# Tuning a helical minibinder against an archaeal CBS domain protein

The starting design is a helical minibinder of 94 residues, set against a CBS domain-containing protein from a Nitrososphaerota archaeon.

Target: MIFVRDIMTRRVKTIGPERTLREAARAMTKSKIGSIVVVEGKPVGIVTEGDVLRAVGRGLDPNKTRVGALMSRKLVTITPDEKLENAAKLMAEAHVKKLPVMEGGKLIGIVTQTDIVDSSFDLVTSLKEMVRARYRPPDFQP

Starting binder: SEEDEENKIEIEKALKAFVEVLVEEGLIDPDDRKELVREFKELFKEYGITDPEDAEEFIVLALFVLSQINDLDPAEVFDKFFRILEGLEDEDNQ

Computed backbone of the complex, before any changes:
């Protein structure tokens, strides 16, 4: 069995919803992370590198745009004792790529889609590689 | 034993459902179904996977990884897997 606690990132960075997107981007860069949990007393959302890029692409000023204005408020959480497969199912069902990990009302970590993909379990990698070895693109003609 | 045989049957059903999802998503040639099921069975045996719950865990993780690599919706992929698996279980109960 593989549990969420086995692959989660334990040092979770947080930011307040009144901070700017520029400040969030700086925190992500300094800590080399792709997302930050937004906390206002308790976890209230997540802001990601993608959110920053989309805001810039829409012409929003990162120095004036608040984290709380663009963060995902769809905060779906999981416990550290949960099986990793259930984290994958929850990410799929809820259409989220990140799950804050909660234990006893406390934010203790974050598990991500990338963590699951990058966690090279030998059997999963072998299954994947056997599938890819047999893939033939549609309309392939030598 | 009887429990060991039941476990082997349940693992094979899960692998058949896994392979059928791969066919439906265009990730493998339908003609490879039987051989791939056999190869996955041998792989699980090599890794000592004898519990159907553990087998399902690895299949779900593999489907999740394959979905990301192939830009598929994992919710739809999981739906297919469990529907196909449930259908195979119902056939054995008739």
């Amino acid at each position: 069995m593989i549990f969420v606690r086995d692959i989660m990132t334990r040092r979770v960075k947080t930011i307040g919803p009144e901070r700017t997107l520029r400040e969030a981007a700086r925190a992500m860069t300094k800590s080399k992370i792709g997302s930050i949990v937004v906390v206002e007393g308790k976890p209230v959302g997540i802001v990601t590198e993608g959110d920053v890029l989309r805001a810039v692409g829409r012409g929003l000023d990162p120095n004036k745009t608040r984290v709380g204005a663009l963060m995902s408020r769809k905060l779906v959480t999981i416990t550290p004792d949960e099986k990793l497969e259930n984290a994958a199912k929850l990410m799929a069902e809820a259409h989220v790529k990140k799950l804050p990990v909660m234990e006893g009302g406390k934010l203790i970590g974050i598990v991500t889609q990338t963590d699951i993909v990058d966690s090279s379990f030998d059997l999963v990698t072998s299954l994947k590689e056997m599938v890819r070895a047999r893939y033939r693109p549609p309309d392939f003609q030598p | 034993s009887e429990e060991d045989e039941e476990n082997k049957i349940e693992i094979e059903k899960a692998l058949k459902a896994f392979v059928e999802v791969l066919v439906e998503e265009g990730l493998i040639d339908p003609d490879d179904r039987k051989e791939l099921v056999r190869e996955f069975k041998e792989l699980f045996k090599e890794y000592g996977i004898t519990d159907p719950e553990d087998a399902e865990e690895f299949i779900v993780l593999a489907l999740f990884v394959l979905s990301q690599i192939n830009d598929l919706d994992p919710a739809e992929v999981f739906d297919k897997f469990f529907r196909i698996l449930e259908g195979l279980e119902d056939e054995d109960n008739q």

The binder's helix 2 lays F40, L43 and F44 against the target surface around L123 and L127, while its D32, E35 and E39 form salt bridges with target R134. Helix 3 runs through the middle of the site, and helix 4 covers target K89 and A92.

All structures and outcomes here are computed, and none has been checked by experiment. Each trial mutates the baseline, the best binder so far.

## 1. What do F40I, L61Q and L66Q do together?

With F40I, L61Q and L66Q, predicted affinity is far lower. No reliable bound arrangement emerges. In the baseline, F40 meets target L127 and M130, L61 meets target L84, and L66 meets target V131. Shrinking the first and making the others polar probably weakens this hydrophobic seam, though the effects cannot be separated.

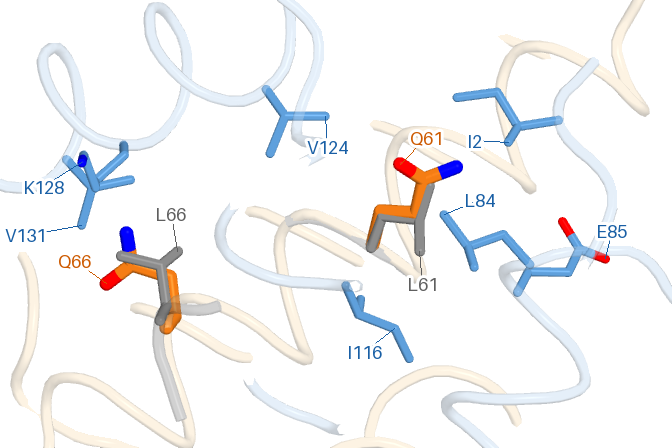
L61Q and L66Q near target L84, K128 and V131, with old side chains gray, new ones orange and the target blue. Only one of the repeated predictions is pictured each time, with dashes for its possible hydrogen bonds; some don't hold up in repeat predictions, and the text doesn't count them.

## 2. How do E39L, V60R and F78Q fare?

E39L, V60R and F78Q underperform badly in silico, leaving the binder's placement uncertain. Leucine cannot keep E39's salt bridge to target R134. V60 and F78 both lie against target K89, so adding a positive charge and removing a ring there may also cost something.

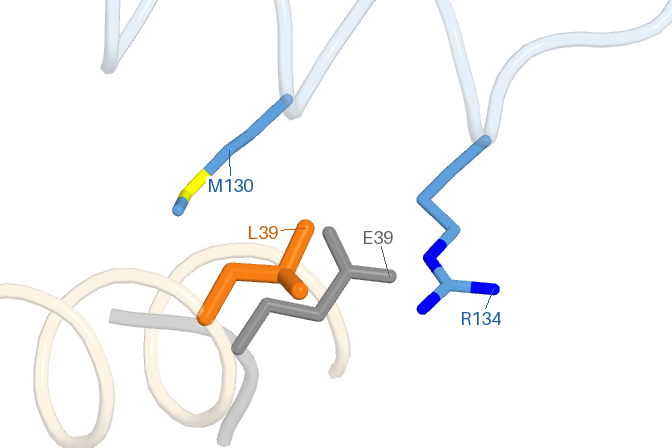
E39L beside target M130 and R134.

## 3. What follows from F58L and I69E?

F58L with I69E leaves the ranking essentially unchanged, and the baseline stays. In helix 3, L58 retains target L123 and trades target I2 for M1. E69 adds salt bridges to target K128 and R132, but binder E57 loses its hydrogen bond to the target I2 backbone. These shifts may cancel.

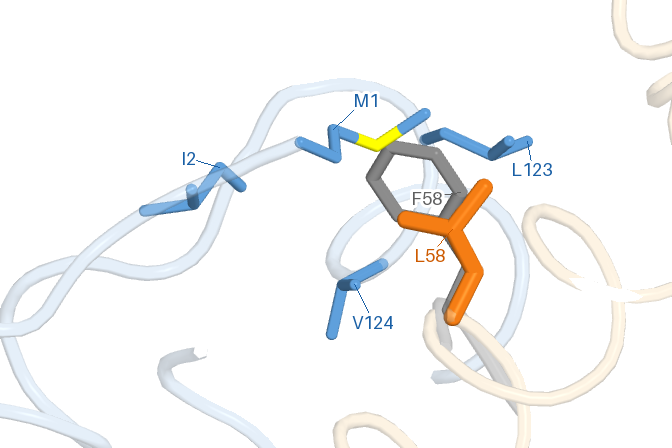
F58L among target M1, I2, L123 and V124.

## 4. What does tyrosine do at position 56?

E56Y ranks worse. It removes a negative charge from beside target E85, but the tyrosine finds no lasting partner. Farther away, the binder loses contacts with target V131 and R134. The local chemistry does not explain the result.

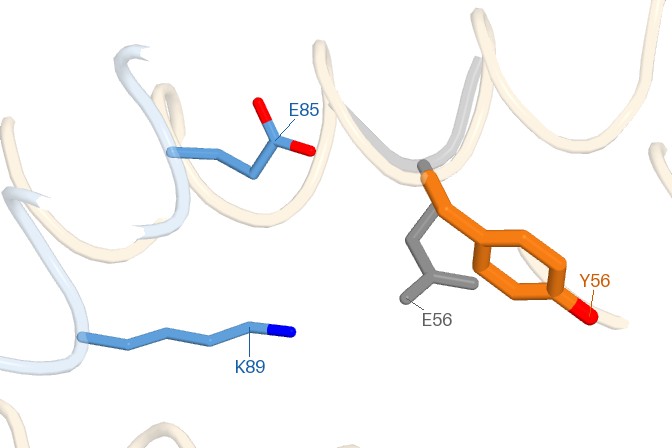
E56Y near target E85 and K89.

## 5. What happens with F44G, F58R and V60W?

F44G, F58R and V60W bring a large predicted loss, with no convincing complex. Glycine strips away the side chain covering target L123 and L127 and may loosen helix 2. Arginine puts charge near target I2, and tryptophan adds bulk beside target E85 and K89. Any of these could contribute.

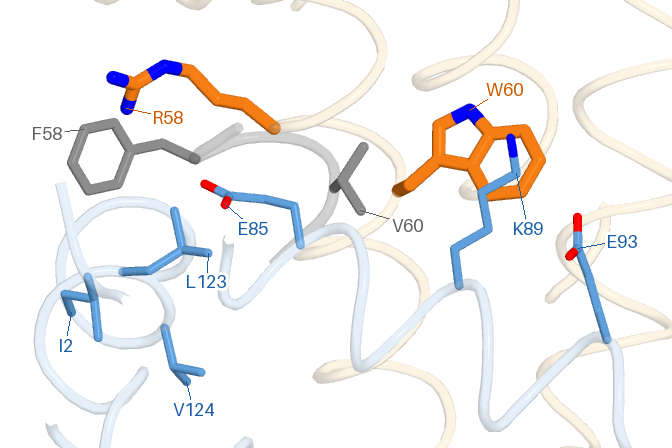
F58R and V60W near target I2, E85, K89 and L123.

## 6. Does the charge at loop position 73 matter?

D73K is inferior by the score. The aspartate only grazes target H95, and the lysine makes no consistent contact. Elsewhere, binder L43 slips off target L123 and L127, so the effect may be indirect.

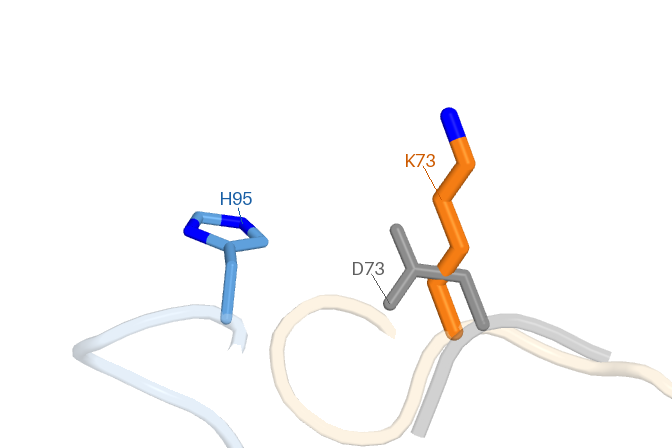
D73K near target H95.

## 7. Where do D29P and N70D lead?

D29P and N70D outperform the baseline in silico, and both are carried forward. Neither original residue engages the target consistently. Now P29, in a loop, rests against target R134 and R136, while D70, in helix 3, pairs with target R132. Both plausibly suit this arginine-rich patch, though their shares are unknown.

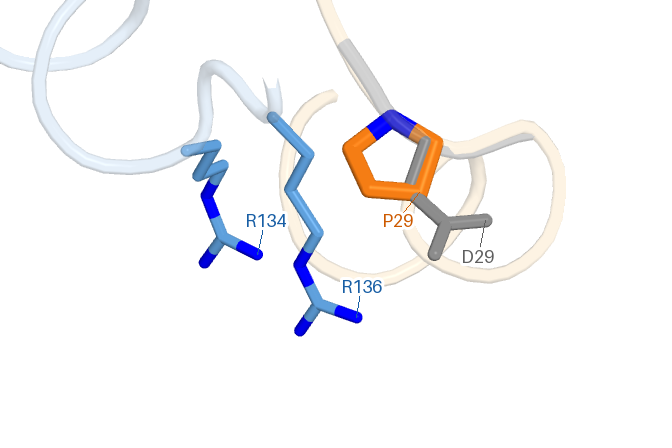
D29P beside target R134 and R136.

## 8. How do E57K, L61R and F64Y compare?

E57K, L61R and F64Y rank far worse, and the binder cannot be placed with confidence. Lysine could complement target E85, but arginine brings charge to target L84, and tyrosine adds a hydroxyl where F64 meets target A88 and I116. Polar groups may be costly at these central positions.

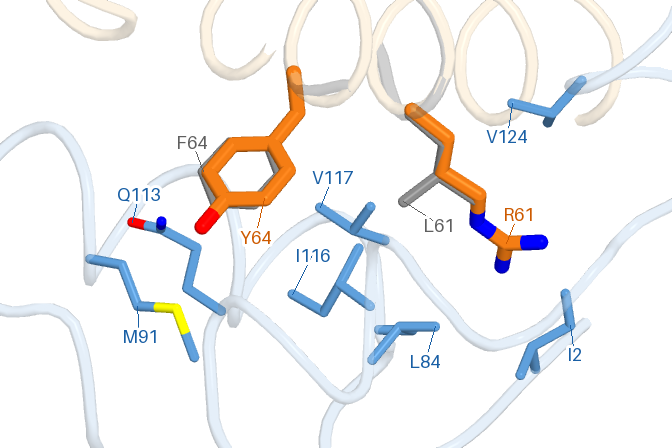
L61R and F64Y, overlaid on the earlier design's pose, near target L84, Q113 and I116.

## 9. What does an amide do at position 57?

E57Q raises predicted affinity and joins the baseline. The glutamate sits close to target E85, another acid. Glutamine keeps a similar shape without the charge and hydrogen-bonds to the target I2 backbone, while binder D54 gains a bond to the target M1 backbone. Less repulsion probably lets helix 3 settle here.

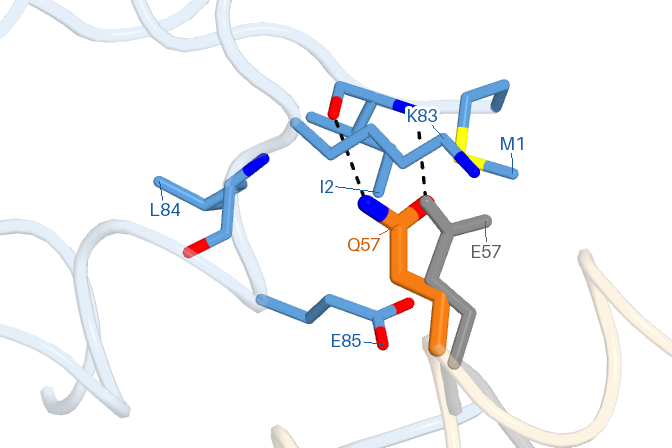
E57Q among target M1, I2 and E85.

## 10. Does the length of the acid at 53 matter?

E53D scores level with the baseline and is not kept. The shorter side chain gives up a salt bridge to target K83 and only brushes target M1 and E85. That bridge apparently contributes little.

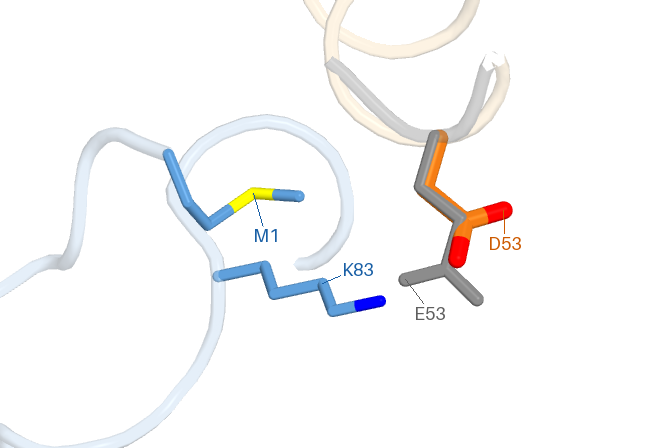
E53D near target M1 and K83.

## 11. What comes of Y47K, I69E and F82E?

Y47K, I69E and F82E give a predicted gain, and all enter the baseline. K47 largely withdraws from target D122 and L123, where the tyrosine rested. E69 forms salt bridges with target K128 and R132, and E82 turns a nonpolar contact with target K89 into a charge pair. Matching these basic residues may help, but I69E brought no net gain alongside F58L, so no single mutation can be credited.

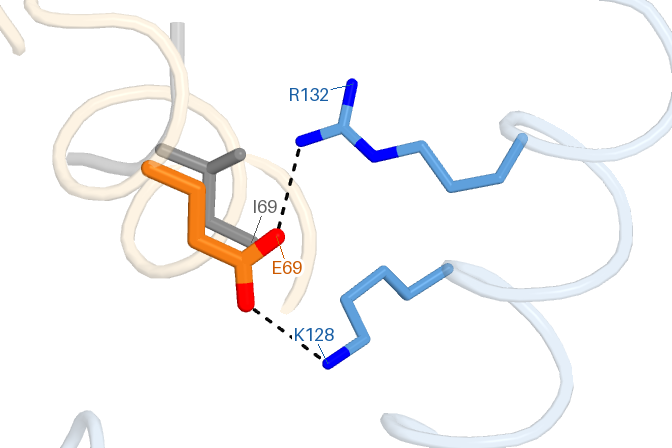
I69E beside target K128 and R132.

## 12. What is the effect of Q57R, V60D and L61I?

Predicted affinity is much lower with Q57R, V60D and L61I. R57 pairs with target E85 and D60 with target K89, while I61 keeps target L84 and V124. However, R57 also approaches the positive target K83, and the hydrogen bonds to the target M1 and I2 backbone disappear. New salt bridges apparently cannot offset the disturbance.

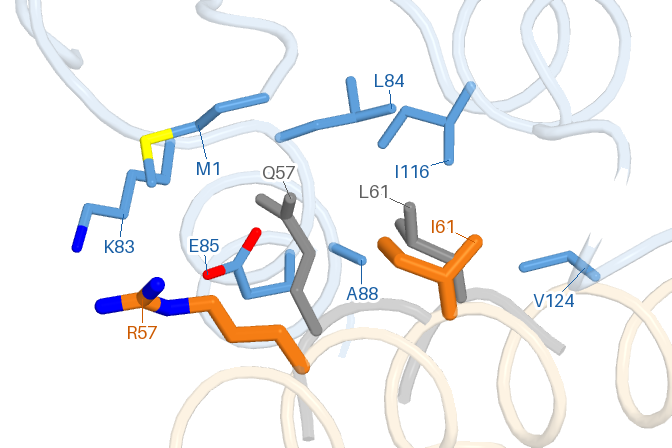
Q57R and L61I near target K83, L84, E85 and V124.

## 13. What does glutamate do at position 78?

F78E alone is far inferior by the score. The ring spans target A88, K89 and A92, whereas glutamate reaches only the lysine and forms no salt bridge. The two alanines probably need a broad nonpolar cover, consistent with the loss in the trial containing F78Q.

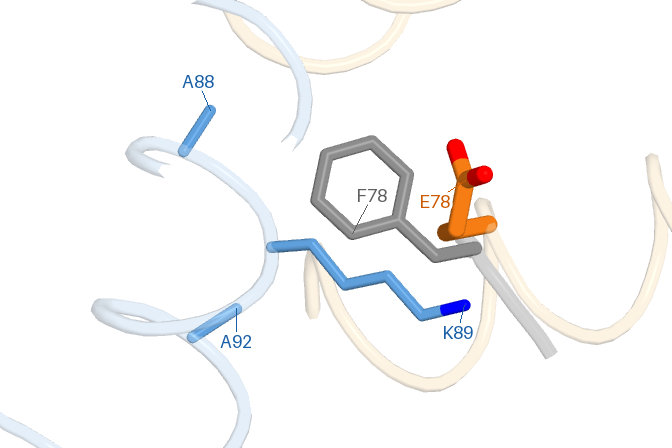
F78E facing target A88, K89 and A92.

## 14. How do L43M and E69R play out?

L43M with E69R makes no clear difference in silico, so neither stays. Methionine preserves the leucine's contacts and also reaches target M130. R69 drops the salt bridges to target K128 and R132, and binder D70 loses its own. Either the effects offset each other or those bridges matter only modestly.

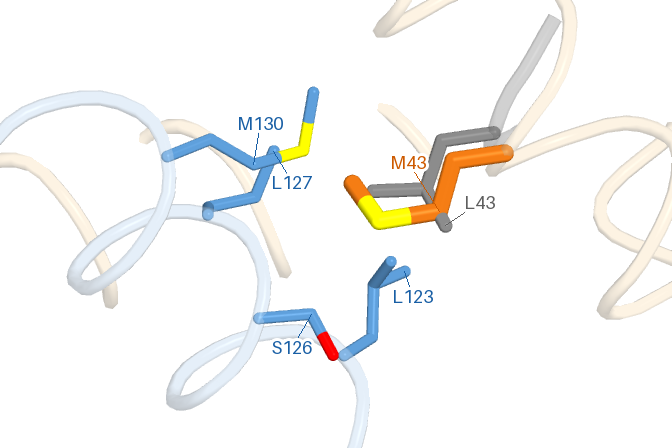
L43M against target L123, S126, L127 and M130.

## 15. Where do Q57E and Q68N land?

Q57E and Q68N rank worse. E57 restores the negative charge beside target E85, and binder D54 lets go of target M1. The shorter N68 still hydrogen-bonds to target Q113 but nestles against it less. The result fits trial 9, although Q68N may share the cost.

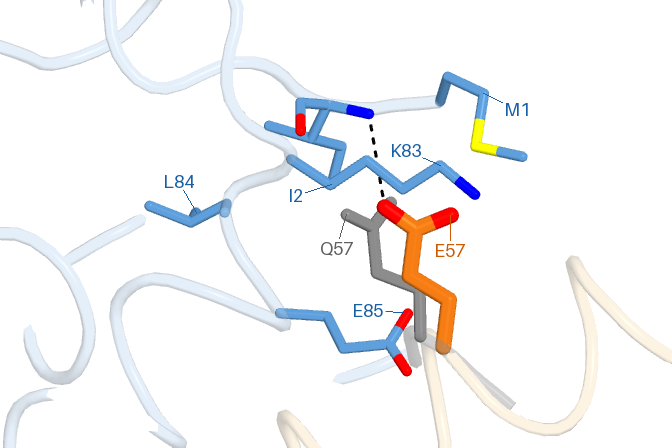
Q57E near target M1, I2 and E85.

## 16. How does lysine behave at position 58?

F58K ties with the baseline, which is retained. Lysine keeps the contacts with target I2 and L123 and adds target V124, presumably through its hydrocarbon stem. Together with F58L, this suggests the ring is dispensable, and that charge alone here does not explain trial 5.

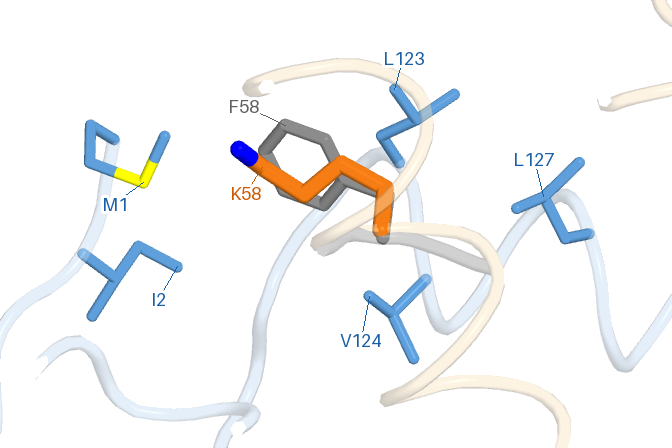
F58K among target I2, L123 and V124.

## 17. What changes with D32E and P74A?

Predicted affinity holds steady with D32E and P74A, and they are set aside. E32 keeps the salt bridge to target R134 but loses the one to target R136. A74 scarcely reaches target A92, which the proline touched. Both positions seem to allow some latitude.

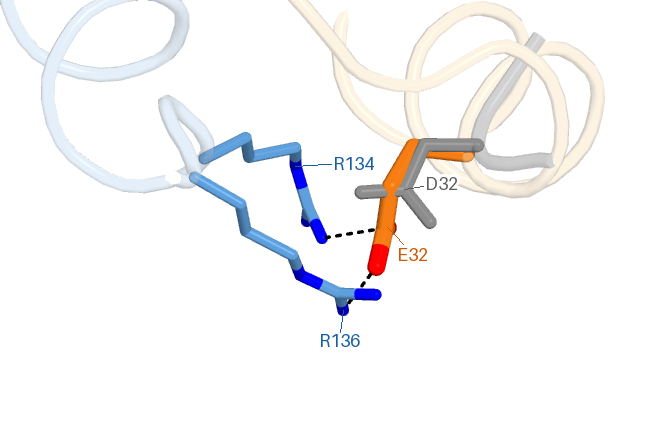
D32E beside target R134 and R136.

## 18. What does methionine do at position 44?

F44M neither outperforms nor underperforms in silico, so F44 remains. Methionine covers target L123 and L127 just as the ring does. A sizeable hydrophobic side chain seems sufficient, something the glycine in trial 5 could not supply.

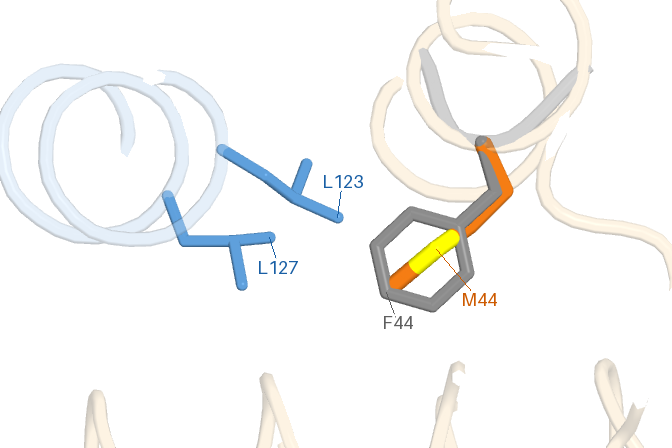
F44M against target L123 and L127.

## 19. What do D32Y, E35D and F78V add up to?

D32Y, E35D and F78V produce a predicted loss. Y32 hydrogen-bonds to target R136 but cannot form salt bridges, and the shorter D35 falls away from target R134. V78 leaves target A88 and A92 uncovered, as glutamate did. Either region could account for the decline.

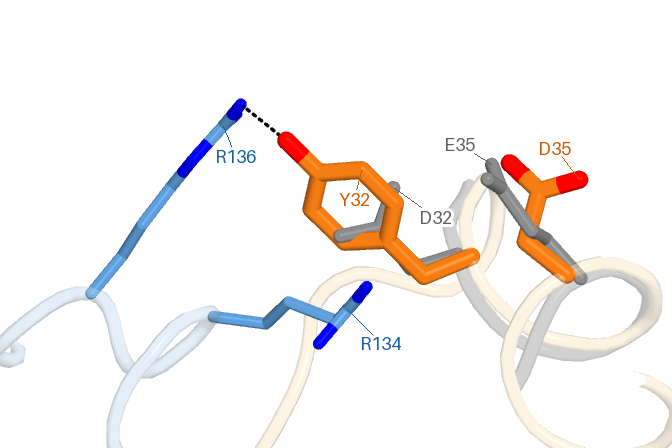
D32Y and E35D near target R134 and R136.

## What does this target want from a binder?

The best design comes from trial 11 and carries D29P, Y47K, E57Q, I69E, N70D and F82E. It ranks far better than the start, with a confidently predicted interface.

Final binder: SEEDEENKIEIEKALKAFVEVLVEEGLIPPDDRKELVREFKELFKEKGITDPEDAEQFIVLALFVLSQEDDLDPAEVFDKFERILEGLEDEDNQ

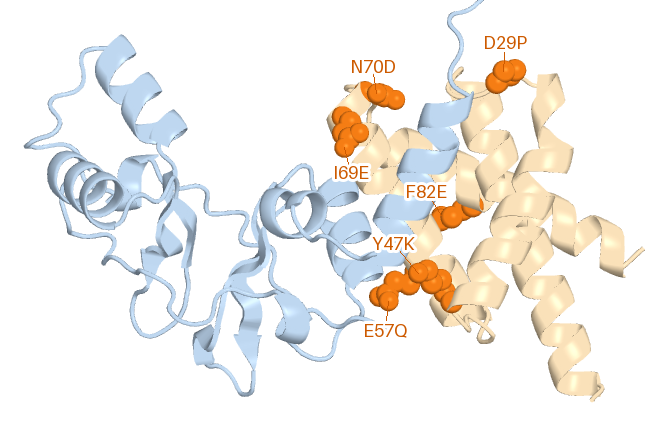
The whole final complex, with the target pale blue, the binder pale orange and side chains that differ from the start as orange spheres.

The predictions favor a hydrophobic center. Binder F40, L43 and F44 cover the patch around target L127, while binder L61 and F64 meet target L84 and I116, respectively. Binder F78 spans target A88 and A92, and its large nonpolar side chain has direct support from a single mutation. The case for F40, V60, L61, F64 and L66 rests on combined changes. Position 44 accepts methionine, and position 58 accepts lysine.

Around that center, they favor neutral glutamine at binder 57, beside target E85 and the I2 backbone. They also favor proline at 29 and acids facing the target's basic residues: binder 32, 35 and 39 toward R134, 69 and 70 around K128 and R132, and 82 toward K89. These were tested in groups, and individual bridges can be expendable.

The predictions argue against polar replacements in the center, a small or charged residue at binder 78, and trading close fit for extra salt bridges. They also disfavor E56Y and D73K, even though those positions make little direct contact.